A phenylalanine lies among small alanines on one helix of the target, a HEPN domain-containing protein from Alphaproteobacteria. The binder is a 116-residue nanobody.

Target sequence: MAILNPEHLFQQAEQLIVPPAAGPPRQVNIRRAISAAYYGLFHATQIAAADQFVGKTKQGTPLYALGYRSVDHRDLRLLCEEVKKSKLSAKYLPFAPSGSFGANLQAFAFAVLELQEKRHEADYNPMIRVKSLDAQAAIRMARAALTRFEAARTQSQDAFLTLLTLLLFPPR

Starting nanobody: EVKLVESGGGLVQPGGSLRLSCAASGSTVSFFILGWYRQTPGKQRDLVADISSSGGTDYGDSVKGRFTISRDNTKNTVYLQMNSLKPEDTAVYYCYGFDTKFIEYWGQGTQVTVSS

A model of the two together, with the target as the first chain:
Amino acid sequence: MAILNPEHLFQQAEQLIVPPAAGPPRQVNIRRAISAAYYGLFHATQIAAADQFVGKTKQGTPLYALGYRSVDHRDLRLLCEEVKKSKLSAKYLPFAPSGSFGANLQAFAFAVLELQEKRHEADYNPMIRVKSLDAQAAIRMARAALTRFEAARTQSQDAFLTLLTLLLFPPR
Amino acid sequence: EVKLVESGGGLVQPGGSLRLSCAASGSTVSFFILGWYRQTPGKQRDLVADISSSGGTDYGDSVKGRFTISRDNTKNTVYLQMNSLKPEDTAVYYCYGFDTKFIEYWGQGTQVTVSS
């Protein structure tokens, strides 16, 4: 079992928008770069959840793979919709360590939501022309969001654990 | 073209208070995070506090309960109220901004010295 490295996905995204020897980058590569940027960030959340609840030393086991695959795009989106809020809904308020997830995780949540929207449009909307600059911005956003996510791991440990718990075990 | 300008630093005795301010010039930038880092010679910049436009805050462990961050979104200004200052708080304090395009900005720094 091969665990995807988020940095390699970001590097893939960057390579996809390097101009070829002749002509501009192809539209398909620009669109795929946006998807790879999002997936790099998404895989980072999968790794963090599996590391927390199964264990980093258990990578390569079926149990780790189960934890890793239990993170899903829809649940991440729904959680980030709450995490970005200044005032949490009654459903999530009991789990917030201090009434909010803090500035790092709010920025992360905002980026996840923006990147999911950009990925969806790049994947499914043939009516828009996606520019190389749009992909560059998406990659920058994904890298910055990962930096914010990792900062919360050390600076906001209770909020970070709460985020991972809610990601795998969303309240009804 | 966007500049973060700190003020309010200086010399203060242990147990004293200071209030730092940072104003952003550049009218069109929306900051998602505004905050403060500090640095002593030979060390990395450490988070002191930050605050998002939604009001979420983070504090460094050594300043929790003593420092309070706030912001005025209409003026793109962030404030740090520093109470119960200790000699260990002596550092250069940098204003930090993180805009809605995920670009980072740093101020020039202001010296805070806590000494008898």

All structures and binding effects here are computed by a model rather than measured. Residues are numbered sequentially along each chain, not by an antibody scheme. Every mutation is in the binder, and each mutant is compared with its parent, the best design so far.

## Mutant 1: Ile33 and Asp58

The starting design has no reliably modelled pose, so its contacts are unknown. Would phenylalanine in place of both Ile33 (CDR1) and Asp58 (CDR2) give a better binder?

Result: No, a worse one is predicted. Its placement is also uncertain, and the parent stays.

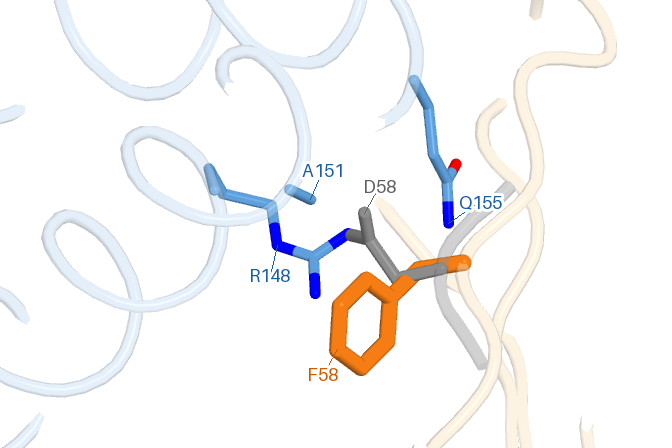
Phenylalanine (new, orange) in place of Asp58 (old, gray), superimposed, with target Arg148, Ala151 and Gln155 in blue. These views use one predicted model apiece and draw its polar contacts as dashes; the text follows the consensus of the predictions, so the two can differ.

## Mutant 2: Gly56

Does serine in place of Gly56, adding a small polar side chain to CDR2, improve binding, or is it a liability?

Result: It is a predicted liability. Glycine may allow a backbone shape the loop needs, but no dependable pose supports that guess.

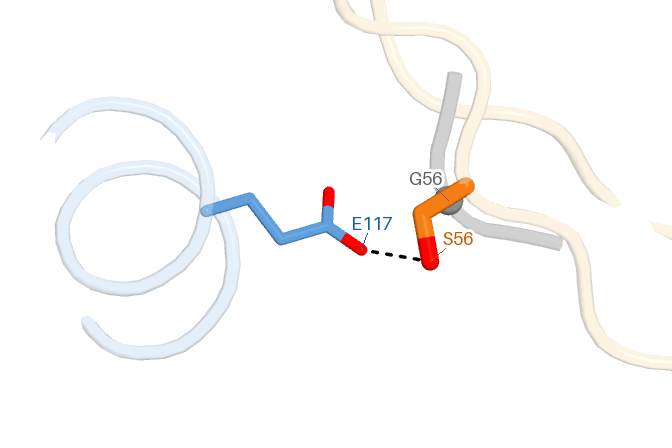
Serine in place of Gly56, superimposed, with target Glu117.

## Mutant 3: Ile33 and Ser54

Is it true that valine in place of Ile33 and glycine in place of Ser54 (CDR2), both smaller residues, would leave binding unaffected?

Result: No, binding is expected to drop. The complex remains unresolved, and neither mutation can be blamed alone.

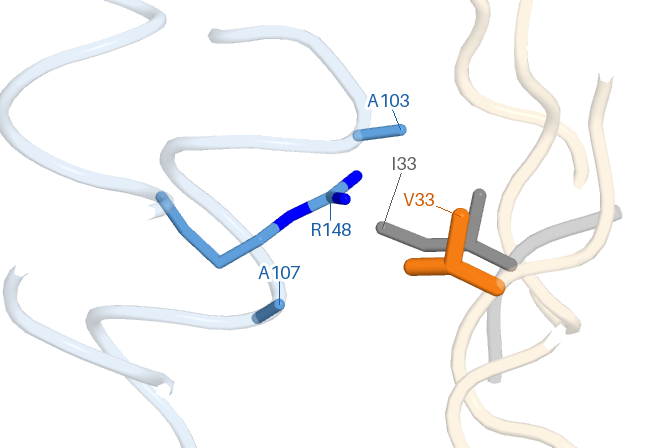
Valine in place of Ile33, with target Ala103, Ala107 and Arg148.

## Mutant 4: Ser52

Does asparagine in place of Ser52, trading a hydroxyl for a larger amide in CDR2, disrupt association with the target?

Result: Yes, modelled association weakens. There are no trustworthy contacts to explain why.

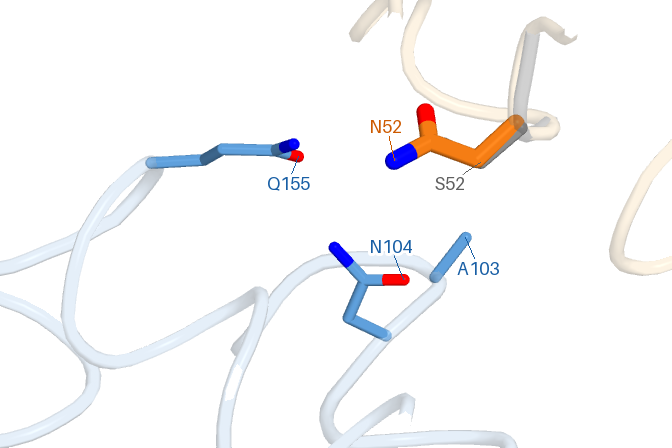
Asparagine in place of Ser52, superimposed, with target Ala103, Asn104 and Gln155.

## Mutant 5: Phe102

Isoleucine in place of Phe102 keeps this CDR3 position hydrophobic but removes its ring. Does it enhance binding?

Result: No, it reduces predicted binding. The model still cannot settle on a pose, and the starting design remains the parent.

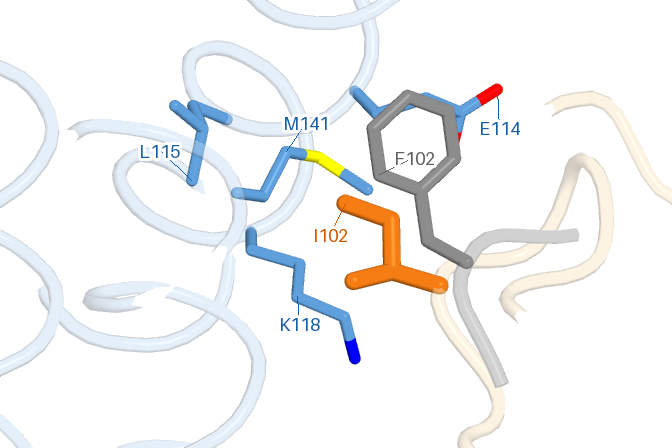
Isoleucine in place of Phe102, superimposed, with target Glu114, Leu115, Lys118 and Met141.

## Mutant 6: Ser54 and Asp58

Suppose CDR2 had alanine in place of Ser54 and glutamate in place of Asp58. Would the nanobody become a poorer binder?

Result: No, a better one is predicted, and it becomes the parent. A clear pose emerges, with Ala54 against target Ser86. Glu58 lies along target Ala103 and Asn104 and hydrogen-bonds to target Ser156. Glutamate's extra carbon may supply reach that aspartate lacks, though either mutation could account for the gain.

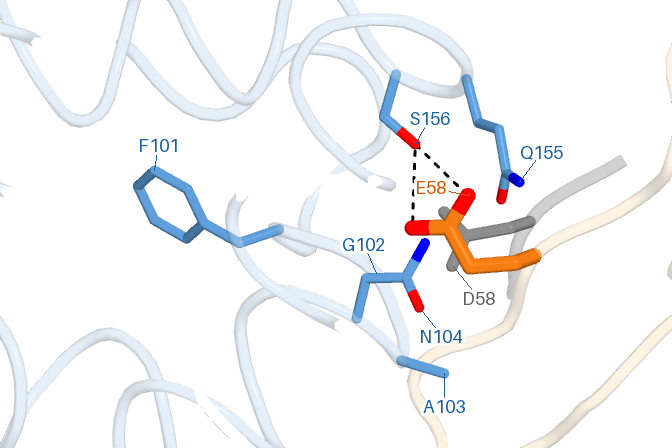
Glutamate in place of Asp58, with target Ala103, Asn104, Gln155 and Ser156.

## Mutant 7: Ser30 and Asp50

Ser30 (CDR1) makes no lasting contact, while Asp50 (CDR2) forms a salt bridge with target Arg148. Would lysine in place of Ser30 and leucine in place of Asp50 give a better binder?

Result: Yes, by the model's prediction, and both carry forward. Lys30 stays free of the target, Leu50 only grazes target Ala103, Asn104 and Arg148, and binder Ile33 loses its packing against that arginine. These contacts do not explain the gain; perhaps the salt bridge fails to repay the cost of stripping water from Asp50.

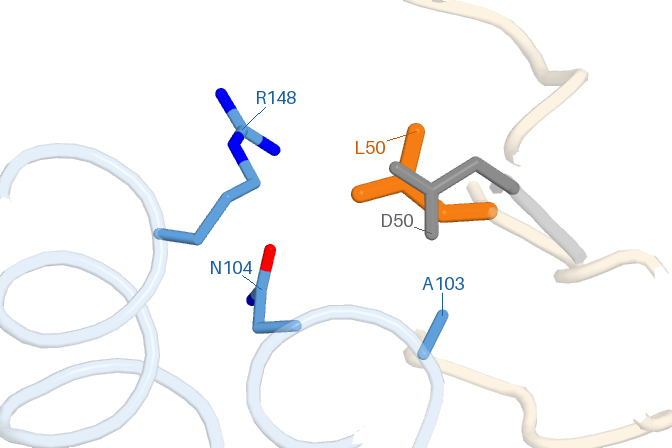
Leucine in place of Asp50, with target Ala103, Asn104 and Arg148.

## Mutant 8: Leu50 and Phe98

Leu50 has only those light contacts, and Phe98 (CDR3) rests on target Ala144. Do proline in place of Leu50 and leucine in place of Phe98 improve binding, or are they a liability?

Result: They are a large predicted liability, and the defined pose is lost. Proline may distort its strand, or the missing ring may leave a gap.

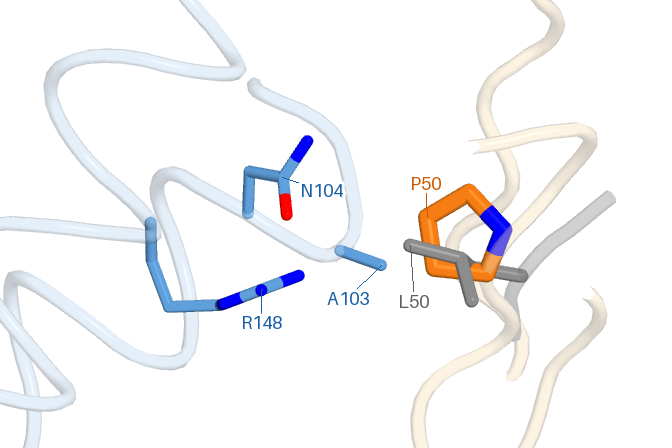
Proline in place of Leu50, with target Ala103, Asn104 and Arg148.

## Mutant 9: Tyr96 and Ile103

In CDR3, Tyr96 brushes target Arg148 and Ile103 leans on target Arg140. Would asparagine in place of Tyr96 and valine in place of Ile103 leave binding unaffected?

Result: No, computed binding drops sharply, and the nanobody can no longer be placed reliably. The smaller side chains may support the loop less well, but their separate effects are unknown.

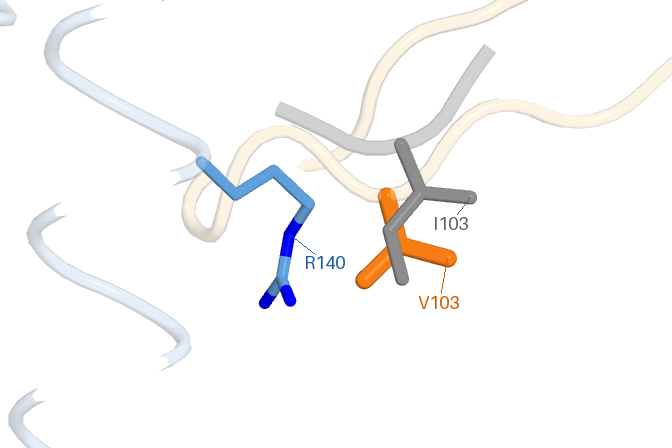
Valine in place of Ile103, with target Arg140.

## Mutant 10: Ser53

Ser53 (CDR2) has no consistent partner on the target. Does asparagine in place of Ser53 disrupt association?

Result: No, predicted association is promoted, making this mutant the parent. Asn53 has no regular partner either, but binder Glu104 gains a salt bridge with target Arg148. The effect is presumably indirect, perhaps a shift in how the loops sit.

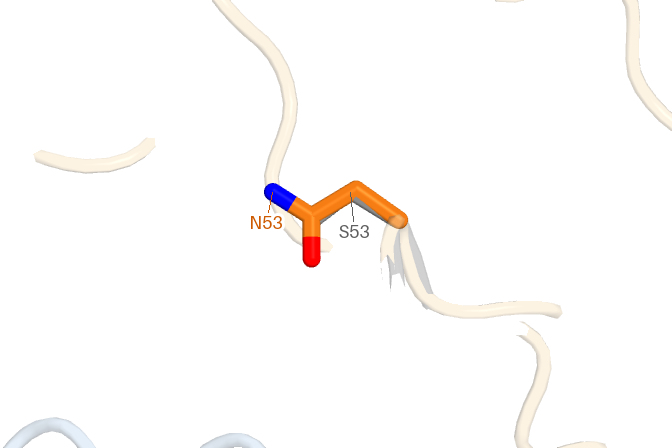
Asparagine in place of Ser53, with no target residue near enough to draw.

## Mutant 11: Thr57 and Phe102

Thr57 (CDR2) skims target Gly102 and Ala103. Binder Phe102 nestles among target Phe110, Ala111, Met141, Ala144 and Ala145. Do serine in place of Thr57 and tyrosine in place of Phe102 enhance binding?

Result: No, they greatly reduce modelled binding. Ser57 keeps the same faint contacts. Tyr102 hydrogen-bonds to the target backbone at Ala107 and Ala111 and still meets Ala111, Met141 and Ala144, but no longer Phe110 or Ala145. Binder Phe32 loses its packing against target Gln106 and Ala107, while Glu58 trades packing against target Ala103 for a hydrogen bond to Asn104. A hydroxyl in this nonpolar pocket may push the binder out of position, although Ser57 could contribute.

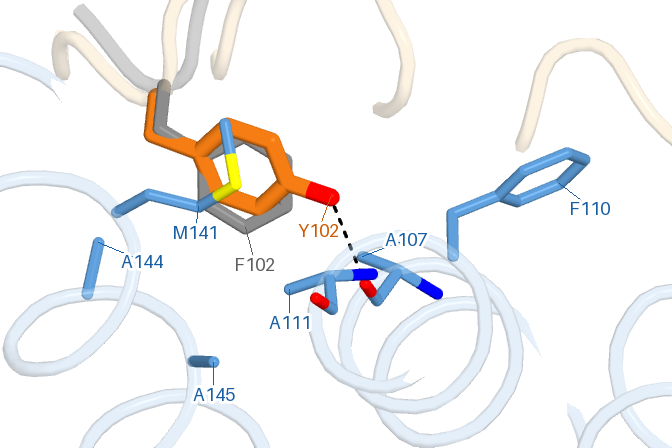
Tyrosine in place of Phe102, with target Ala107, Phe110, Ala111, Met141, Ala144 and Ala145.

## Mutant 12: Thr57 and Ile103

The parent still has Thr57 skimming the target and Ile103 against target Arg140. With serine in place of Thr57 and alanine in place of Ile103, would it become a poorer binder?

Result: Yes, a poorer one is expected. Ser57 again preserves the light contacts, but Ala103 falls short of the target, and binder Lys101 loses its backbone hydrogen bond to target Arg140. Isoleucine's bulk may help hold that arginine, though this pair does not isolate it.

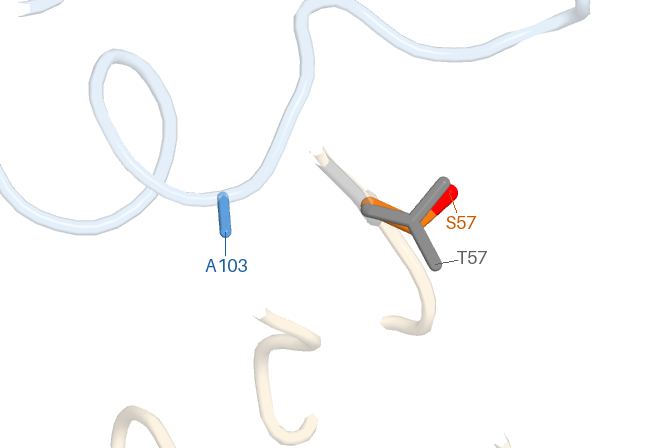
Serine in place of Thr57, with target Ala103.

## Mutant 13: Glu58

Glu58 lies against target Ala103 and Asn104, hydrogen-bonding to their backbone and to target Ser156. Would valine in place of Glu58 give a better binder?

Result: No, a far worse one is predicted, with no dependable pose. Valine's short, nonpolar side chain cannot make those hydrogen bonds, which suggests that they anchor CDR2.

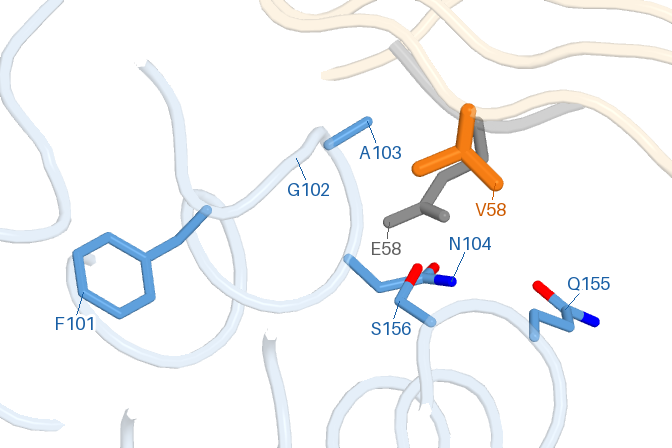
Valine in place of Glu58, superimposed, with target Ala103, Asn104, Gln155 and Ser156.

## Mutant 14: Ile33

Ile33 presses against target Ala103. Does valine in place of Ile33, this time alone, improve binding, or is it a liability?

Result: It improves predicted binding and is kept. Val33 only brushes target Ala103, while binder Phe98 and Phe102 both gain packing against target Ala107. In exchange, Phe98 leaves target Ala144, and hydrogen bonds are lost from Glu58 to the target's Ala103 backbone and from Tyr96 to target Arg148.

Removing one carbon may let the rings settle closer to the helix. The same mutation fares worse in mutant 3, possibly because of the accompanying Gly54 or the different parent.

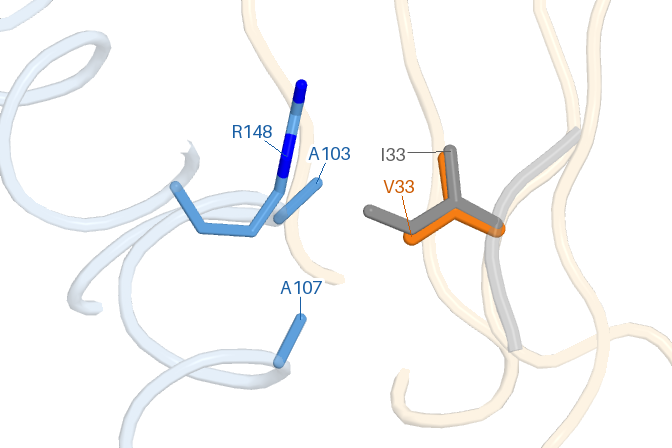
Valine in place of Ile33, with target Ala103, Ala107 and Arg148.

## Mutant 15: Phe98 and Phe102

Phe98 now meets target Ala107 and Arg148, and Phe102 sits among target Ala107, Phe110, Ala111, Met141 and Ala144. Is it true that tyrosine in place of Phe98 and methionine in place of Phe102 would leave binding unaffected?

Result: No, computed binding falls steeply and the pose becomes uncertain. The added hydroxyl may crowd the interface, or flexible methionine may fill the pocket less well than a flat ring.

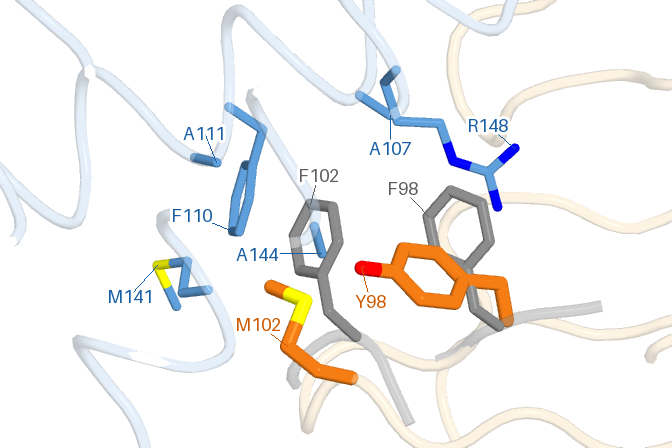
Tyrosine in place of Phe98 and methionine in place of Phe102, with target Ala107, Phe110, Met141 and Arg148.

## Mutant 16: Gly56 and Phe102

The backbone of Gly56 hydrogen-bonds to target Gln106, and Phe102 occupies its pocket. Do lysine in place of Gly56 and leucine in place of Phe102 disrupt association?

Result: Yes, modelled association is severely disrupted. The nanobody adopts a different pose, with Lys56 grazing target Leu66, Arg69 and Ser70, and Leu102 against target Phe53. Either mutation might undermine the parent's fit.

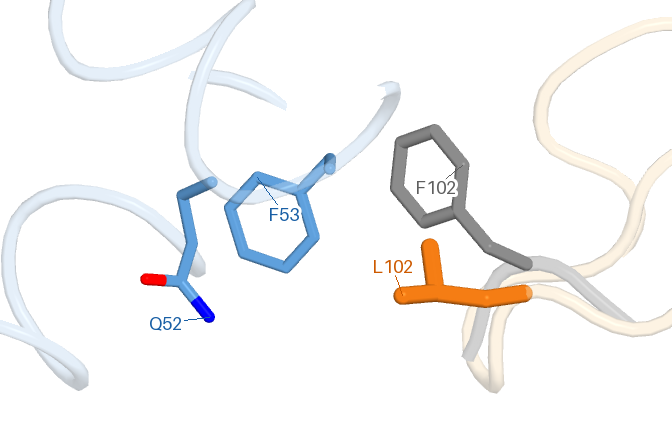
Leucine in place of Phe102, superimposed, with target Gln52 and Phe53.

## Mutant 17: Gly56 and Thr100

The parent retains Gly56's bond to target Gln106, and Thr100 (CDR3) rests on target Phe110. Do leucine in place of Gly56 and phenylalanine in place of Thr100 enhance binding?

Result: No, predicted binding is much reduced, and no clear pose remains. Every mutant replacing Gly56 fares worse, consistent with a backbone that needs glycine, but a ring at position 100 could also crowd target Phe110.

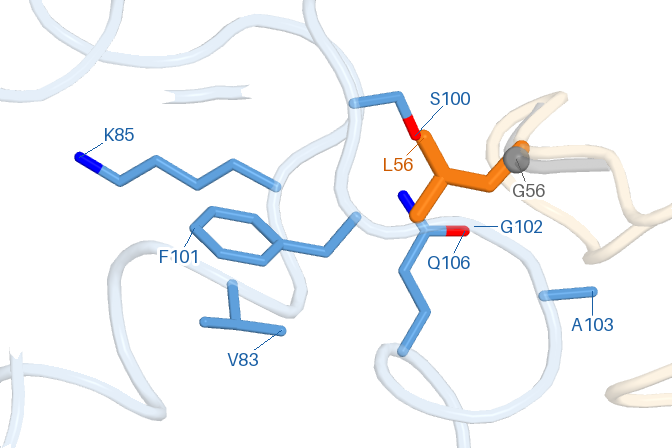
Leucine in place of Gly56, superimposed, with target Lys85, Gly102, Ala103 and Gln106.

## What the target wants

The best design is mutant 14, with a confidently modelled interface and far better predicted binding than the start. It carries Lys30, Val33, Leu50, Asn53, Ala54 and Glu58.

Final nanobody: EVKLVESGGGLVQPGGSLRLSCAASGSTVKFFVLGWYRQTPGKQRDLVALISNAGGTEYGDSVKGRFTISRDNTKNTVYLQMNSLKPEDTAVYYCYGFDTKFIEYWGQGTQVTVSS

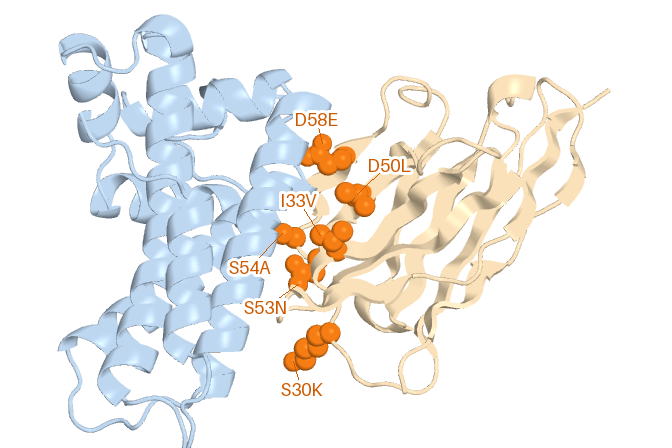
The final complex, with the target pale blue, the binder pale orange and side chains that differ from the start as orange spheres.

The predictions favor phenylalanines against the target's alanine-rich helices. Binder Phe102 fills the pocket of target Ala107, Phe110, Ala111, Met141 and Ala144. Phe32 covers target Gln106, Ala107 and Phe110, and Phe98 spans target Ala107 and Arg148. Nearby, Thr100 meets target Phe110, and the Lys101 backbone bonds to target Arg140.

In CDR2, they favor a long hydrogen-bond acceptor, Glu58, reaching target Ala103, Asn104 and Ser156. Small residues complete this side: Ser52 and the Gly56 backbone bond to target Gln106, and Ala54 touches target Ser86. Framework Leu47 adds packing against target Gln155. In this pose, valine is preferred to isoleucine at binder position 33.

The predictions disfavor valine at binder position 58, a side chain at 56, and aliphatic or hydroxyl-bearing replacements for Phe102, although only isoleucine is tested alone there. Replacing Phe98, shrinking Tyr96 or Ile103, enlarging Thr100 and putting proline at 50 also look risky, on the weaker evidence of paired mutations.